The target is a fimbrial adhesin protein from Xenorhabdus budapestensis, possibly a single domain of it, and the binder is a nanobody of 113 residues.

Target sequence: MLVNMGEIRASEFRGINSTAGTKDFRLEFDCDPNAKVNIILDGRPAKSGINNIWALDYNSDNVTETGIGLQILFYNQLVEIRKPIKANAKYVTHFSFPLRARYIQTHPRITPGKADVTTTITLTYE

Starting nanobody: DVQLQASGGGSVQAGGSLRLSCVASQNLDRFYGLGWYRQVPGSQRERVALITHFGDKYAGSVEGRFTISRDNAKNSIYLQMNNLKPEDSAVYYCRAEDFSEYWGQGTQVTVSS

Co-folded model of the target and the binder:
Amino acid sequence: MLVNMGEIRASEFRGINSTAGTKDFRLEFDCDPNAKVNIILDGRPAKSGINNIWALDYNSDNVTETGIGLQILFYNQLVEIRKPIKANAKYVTHFSFPLRARYIQTHPRITPGKADVTTTITLTYE
Amino acid sequence: DVQLQASGGGSVQAGGSLRLSCVASQNLDRFYGLGWYRQVPGSQRERVALITHFGDKYAGSVEGRFTISRDNAKNSIYLQMNNLKPEDSAVYYCRAEDFSEYWGQGTQVTVSS
């Protein structure tokens, strides 16, 4: 699945922990009736010990850190890397989770470049 | 554009029952939160019952008396209200949520002692 974040200008950030570039998307999957499902979003954290900011993917234009990372929100709460989101298929066998992706400033200075992020999604049954 | 139409309100004696219905203009699977709220004049809307992907939730004051349910084929949610009390008198609103929240127009429930 590909989420197009568009172009984000450095002037949209107002310092460390400011955010910009919010995009809505849906995570959709099917499951067995009455299943209890864990949804795990995994990837490379922007800093060791911080589990709510994804690091940008490496590329030839971003040899060093750009000063931003990515956050994902569910129900306006931050999704944590590798922390299960629990779902219950009591009423549905097709889920459509409304998620938000946004950039967050992690350093005082931001450098231009590509801001792609790879997230691995794992579904497990309980 | 999401539209919700609530119905089933009315007047009933204490100890009686009512069933509220809410029909959505969209498939219910798009929403992660579906529920009923109520409001008396001069107060904030309070949550009564909620269906989420995490399970069903009830306000403590209605637990054991009210049951929320849904019928996906009819794009509808319901509130079965049993053993009604005068303090249950309110305007009842259905609510659906995805990236935004959507509210139905209210339906009046009046419980006389």

Residues are numbered sequentially along each chain, without antibody numbering. Every structure and effect here comes from comparing computed models, and none is measured.

The starting design sits across several strands and loops of the target. Its CDR1 reaches Arg26, Phe74 and Tyr75, its CDR2 meets the stretch from Ile85 to Phe97, and its CDR3 lies over the strands carrying Asp24 to Arg26 and Pro98 to Arg100. Two framework residues also touch the target's Tyr91. Each mutant is built on, and compared with, the best design so far, called the baseline.

## Mutant 1: F54L and D56N

Is the CDR2 pair F54L and D56N favourable for binding?

Prediction: No, unfavourable. The binder's Phe54 rests against the target's Phe74, Ile85 and Lys86, while Asp56 forms a salt bridge with Lys90 and a hydrogen bond with Tyr91. The mutant cannot be placed reliably. It gives up both an aromatic ring and a charge, and either loss could be responsible.

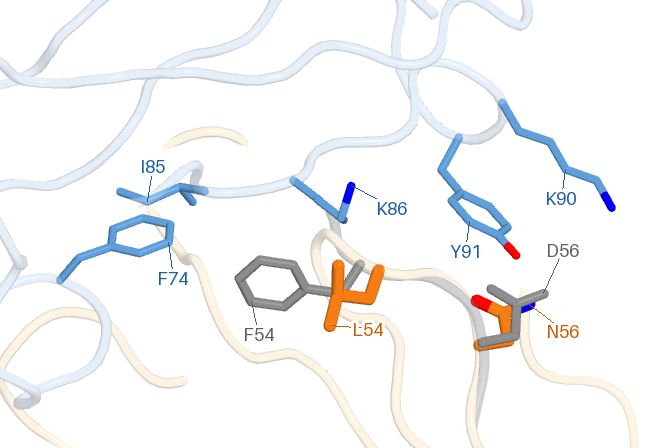
F54L and D56N near Phe74, Ile85, Lys86, Lys90 and Tyr91, with old side chains gray, new ones orange and target residues blue. These views use one predicted model apiece and draw its polar contacts as dashes; the text goes by what most predictions agree on, which may be fewer bonds.

## Mutant 2: S100E

If we make S100E in CDR3, do we lose affinity?

Prediction: No, affinity is kept about level. The binder's Ser100 has no lasting contact, whereas glutamate forms a salt bridge with the target's Arg100. The cost of shedding water may offset that attraction. The baseline stays.

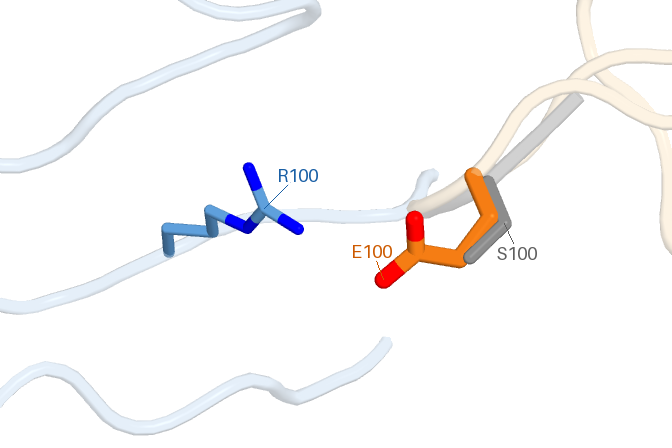
S100E beside the target's Arg100.

## Mutant 3: H53R

Does H53R in CDR2 make a better binder than the baseline?

Prediction: No, a poorer one. The binder's His53 lies against the target's Phe95 and Phe97, with a backbone hydrogen bond to Asn88. With arginine, the model finds no convincing arrangement. A long, charged side chain probably suits this aromatic patch poorly.

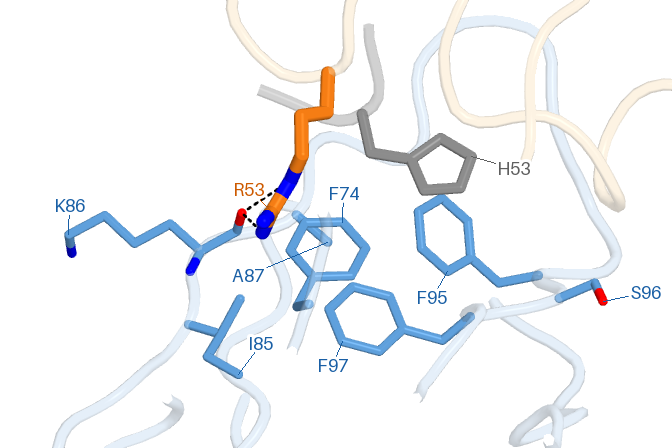
H53R among target residues including Phe74, Phe95 and Phe97.

## Mutant 4: D98Y and F99W

Could D98Y with F99W, both in CDR3, be a favourable change?

Prediction: No, unfavourable. The binder's Asp98 pairs with the target's Arg26 and touches Pro98. Its neighbour Phe99 nestles among the target's Asp24, Phe25, Arg26, Pro98, Leu99 and Arg100, with a backbone hydrogen bond to the last. The mutant's placement is uncertain, perhaps through lost charge, added bulk or both.

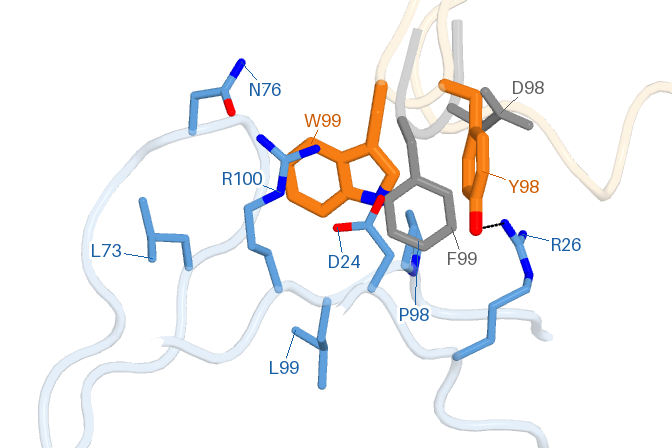
D98Y and F99W near the target's Asp24, Arg26, Pro98 and Arg100.

## Mutant 5: F99M

Do we lose affinity with F99M alone?

Prediction: Yes, affinity falls. Without the binder's Phe99 spanning the target's two strands, no dependable complex emerges. Methionine is also hydrophobic, so the site seems to want the flat shape of the ring as well.

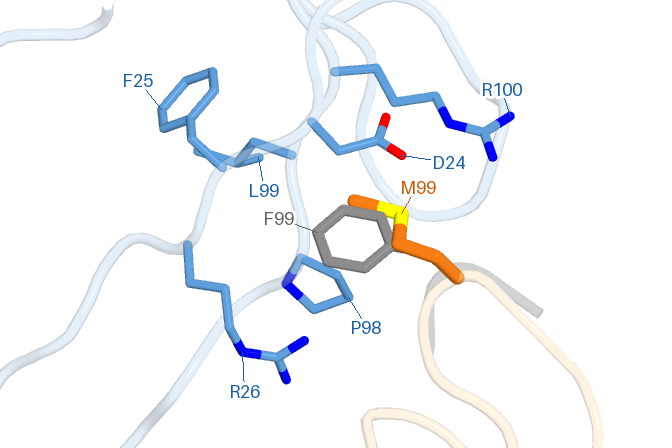
F99M beside the target's Asp24 to Arg26 and Pro98 to Arg100.

## Mutant 6: D56L and F99L

Is the version with D56L and F99L a better binder?

Prediction: No, it is poorer. Leucine cannot reproduce Asp56's polar bonds to the target's Lys90 and Tyr91, and it offers less surface than the binder's Phe99. The mutant has no trustworthy placement, and the two effects cannot be separated.

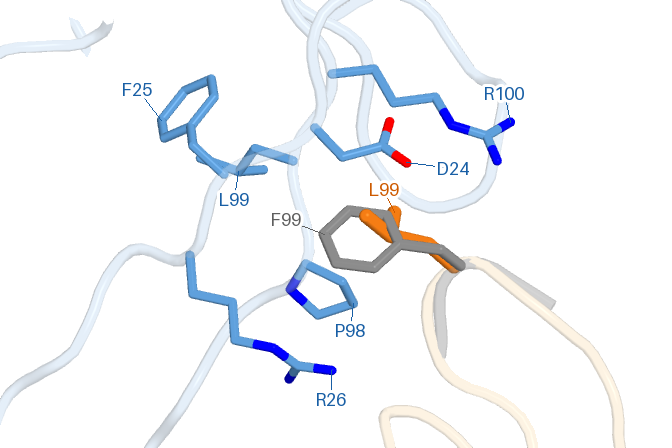
F99L laid onto the earlier design's pose, with the target's Asp24 to Arg26 and Pro98 to Arg100.

## Mutant 7: E97L

Would E97L in CDR3 be favourable for binding?

Prediction: Yes, highly favourable. The binder's Glu97 touches and hydrogen-bonds to the target's Tyr75. Leucine makes no consistent contact, and the binder's Asp98 loses touch with the target's Pro98, so contacts do not explain the large gain. Perhaps leucine supports the loop while sparing the cost of partly burying a charge. E97L joins the baseline.

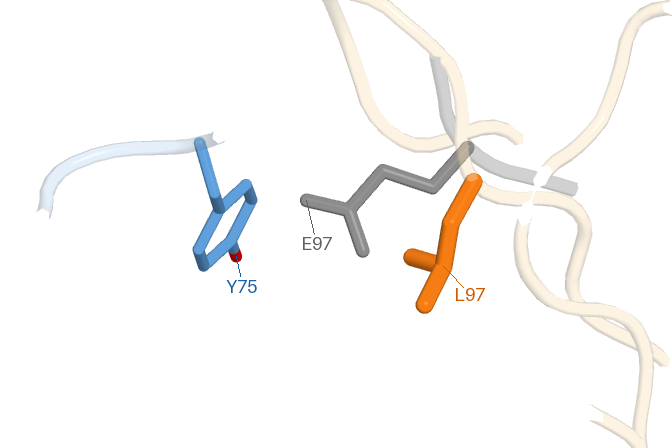
E97L beside the target's Tyr75.

## Mutant 8: H53M

If we make H53M, does affinity drop?

Prediction: Yes, it falls. Methionine keeps histidine's backbone bond to the target's Asn88 and its contacts with Phe95 and Phe97, and even adds Tyr75 and Ala87. Touching more residues is not enough. Since arginine also fares worse, this position may prefer a ring.

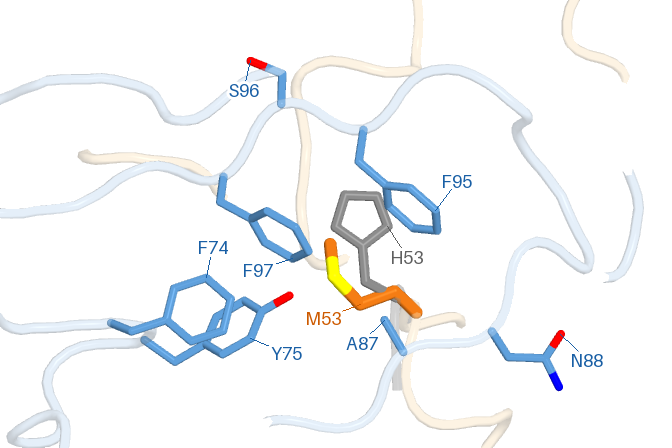
H53M among target residues including Tyr75, Ala87, Asn88, Phe95 and Phe97.

## Mutant 9: D29L

Does D29L in CDR1 give a better binder than the baseline?

Prediction: No, they are on par. The binder's Asp29 only grazes the target's Val92, His94 and Ser96. Leucine settles against Val92, but this small hydrophobic contact appears to add little, and it is not kept.

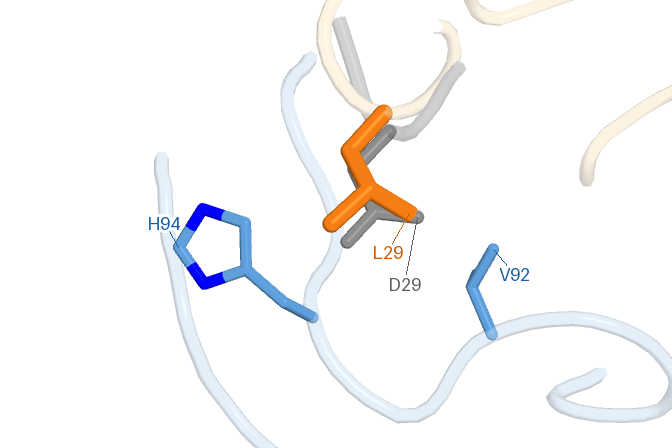
D29L near the target's Val92 and His94.

## Mutant 10: D29S

And is D29S a favourable change?

Prediction: It is neutral, neither favourable nor harmful. Of aspartate's faint contacts, serine retains only a brush with the target's Ser96. Acidic, hydrophobic and small polar side chains all fare alike, suggesting that the binder's position 29 is peripheral. Asp29 stays.

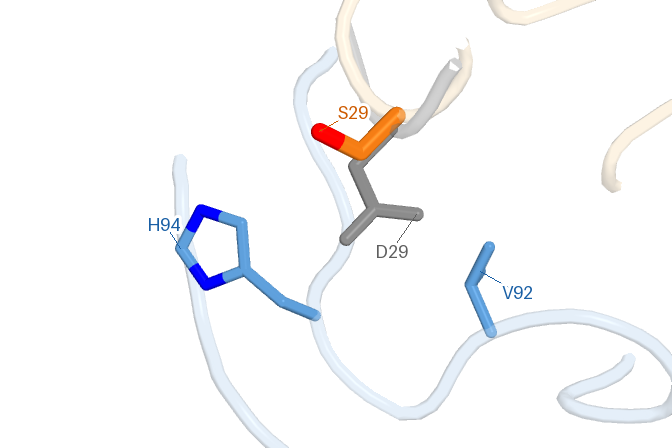
D29S near the target's Val92 and His94.

## Mutant 11: D56K

Does D56K cost us affinity?

Prediction: Yes, affinity falls sharply. The binder's Asp56 bonds to the target's Lys90 and Tyr91, and with lysine in its place the model cannot settle on a complex. The likely reason is that a positive charge now faces Lys90, turning attraction into repulsion.

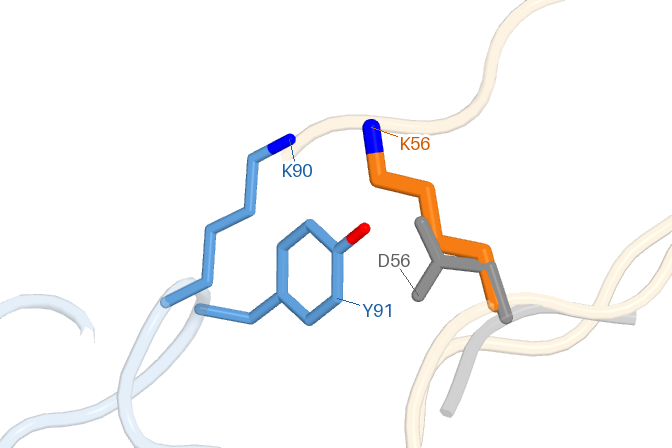
D56K beside the target's Lys90 and Tyr91.

## Mutant 12: H53Y and S100E

Is the version with H53Y and S100E a better binder than the baseline?

Prediction: Yes, it is the better binder. The binder's Tyr53 keeps histidine's links to the target's Asn88, Phe95 and Phe97, adds contact with Val92 and Ser96, and hydrogen-bonds to the Ser96 backbone. Glu100 again pairs with the target's Arg100, while the binder's Tyr32 slips away from Tyr75.

S100E alone is neutral on an earlier baseline, which points to the larger ring at 53, though H53Y is not tested separately. Both replacements are carried forward.

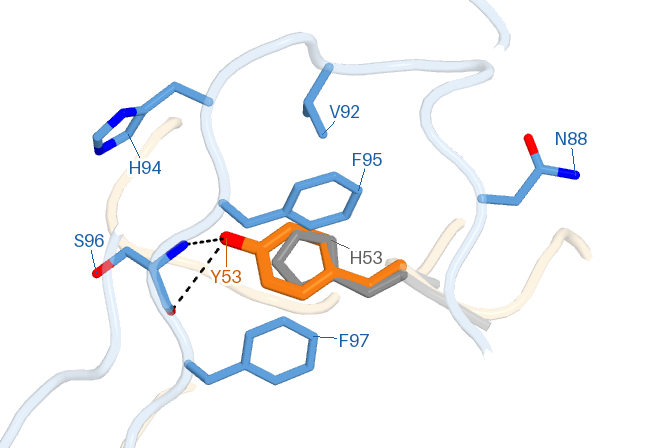
H53Y among the target's Asn88, Val92 and His94 to Phe97.

## Mutant 13: Y32F

Is Y32F in CDR1 favourable for binding?

Prediction: Yes, favourable. The binder's Tyr32 leans on the target's Phe74 and Pro98. Phenylalanine keeps both and recovers Tyr75. Dropping the hydroxyl probably lets the ring fit this largely nonpolar patch more comfortably. Y32F enters the baseline.

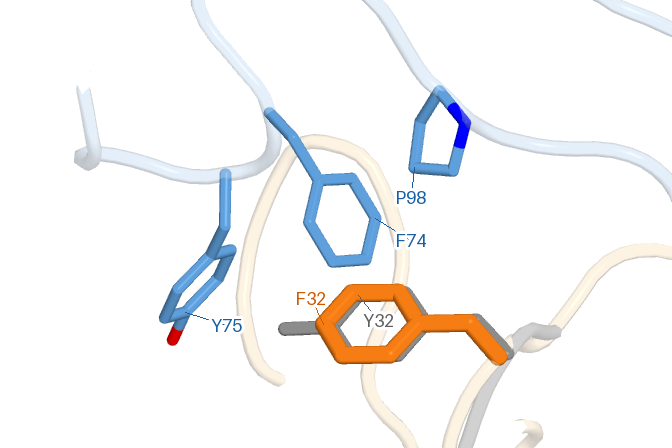
Y32F against the target's Phe74, Tyr75 and Pro98.

## Mutant 14: I51L and F99L

If we combine I51L in CDR2 with F99L, do we lose affinity?

Prediction: Yes, it falls. Leu51 touches the target's Tyr91 just as isoleucine does. The binder's Leu99, however, retains only the target's Asp24 and Pro98 and loses the backbone bond to Arg100. New contacts from the binder's Asp29 to Val92 and Arg70 to Tyr91 do not make up the difference. Position 99 is the likelier cause, but it is not isolated here.

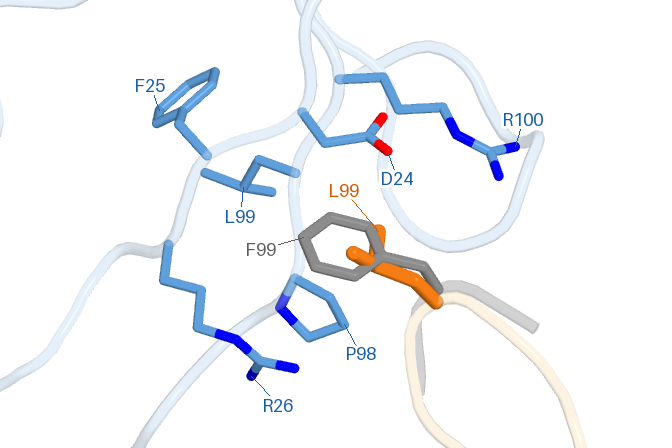
F99L beside the target's Asp24 to Arg26 and Pro98 to Arg100.

## Mutant 15: F32M

Does F32M make a better binder than the baseline?

Prediction: No, a poorer one. Methionine reaches the same target residues as the ring: Phe74, Tyr75 and Pro98. The binder's Asp29, Arg70 and Leu97 gain contacts, while its Arg30 loses a backbone hydrogen bond to the target's Arg26. A rigid ring may hold CDR1 in place better than a flexible chain.

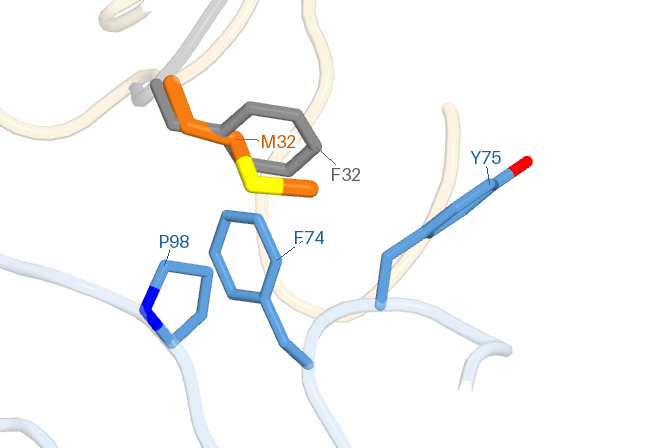
F32M against the target's Phe74, Tyr75 and Pro98.

## Mutant 16: L97G

Could L97G be a favourable change?

Prediction: No, unfavourable. The binder's Leu97 only skims the target's Tyr75, and glycine has no stable contact. The binder's Glu101 now hydrogen-bonds to Tyr75 and Arg70 meets Tyr91, but Arg30 loses its backbone bond to Arg26. Glycine may loosen CDR3, which would mean leucine offers more than the absence of a charge.

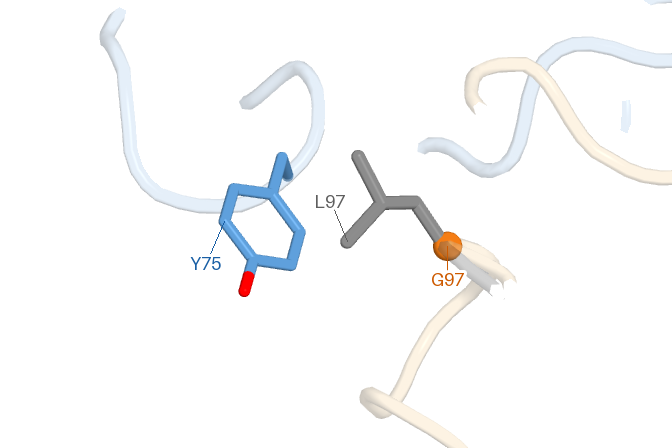
L97G beside the target's Tyr75.

## Mutant 17: D56E and F99L

Do we lose affinity with D56E and F99L together?

Prediction: Yes, affinity falls. The binder's Glu56 preserves aspartate's bonds to the target's Lys90 and Tyr91. Leu99 keeps the backbone bond to the target's Arg100 but otherwise touches only Asp24 and Pro98. The binder's Phe54, Arg70 and Asn72 pick up contacts, to no net benefit. The missing ring is again the suspect, although D56E could contribute.

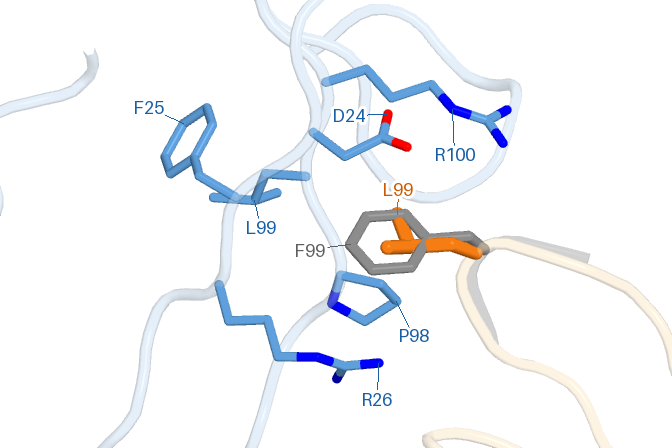
F99L with the target's Asp24 to Arg26 and Pro98 to Arg100.

## What this target wants

The best design is mutant 13, which carries Y32F, H53Y, E97L and S100E. It is predicted to bind far better than the start, with a confidently modelled interface.

Final nanobody: DVQLQASGGGSVQAGGSLRLSCVASQNLDRFFGLGWYRQVPGSQRERVALITYFGDKYAGSVEGRFTISRDNAKNSIYLQMNNLKPEDSAVYYCRALDFEEYWGQGTQVTVSS

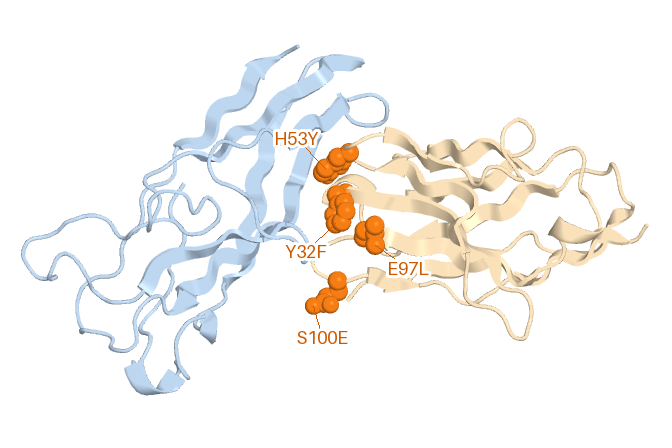
The whole final complex, with the target pale blue, the binder pale orange and side chains that differ from the start as orange spheres.

The predictions favour aromatic rings at the heart of the binder's interface. Phe99 spans the target's strands around Arg26 and Pro98, and every mutant replacing it fares worse. Phe32 suits the patch formed by Phe74, Tyr75 and Pro98, while Tyr53 lies against Phe95 and Phe97 and bonds to the target's backbone. Phe54 covers Phe74 and Ile85, though it is never changed alone.

Around these rings, the models favour acids facing the target's basic residues, most clearly Asp56 opposite Lys90. The binder's Asp98 pairs with Arg26, and its Glu100 pairs with Arg100 but brings no clear gain alone. At the binder's position 97, leucine is preferred to glutamate or glycine despite little direct contact, while position 29 tolerates both replacements tried.

The predictions argue against positive charge at binder positions 53 and 56, and against trading the rings at 32, 53 and 99 for flexible, nonaromatic side chains, even when the list of contacts holds steady or grows.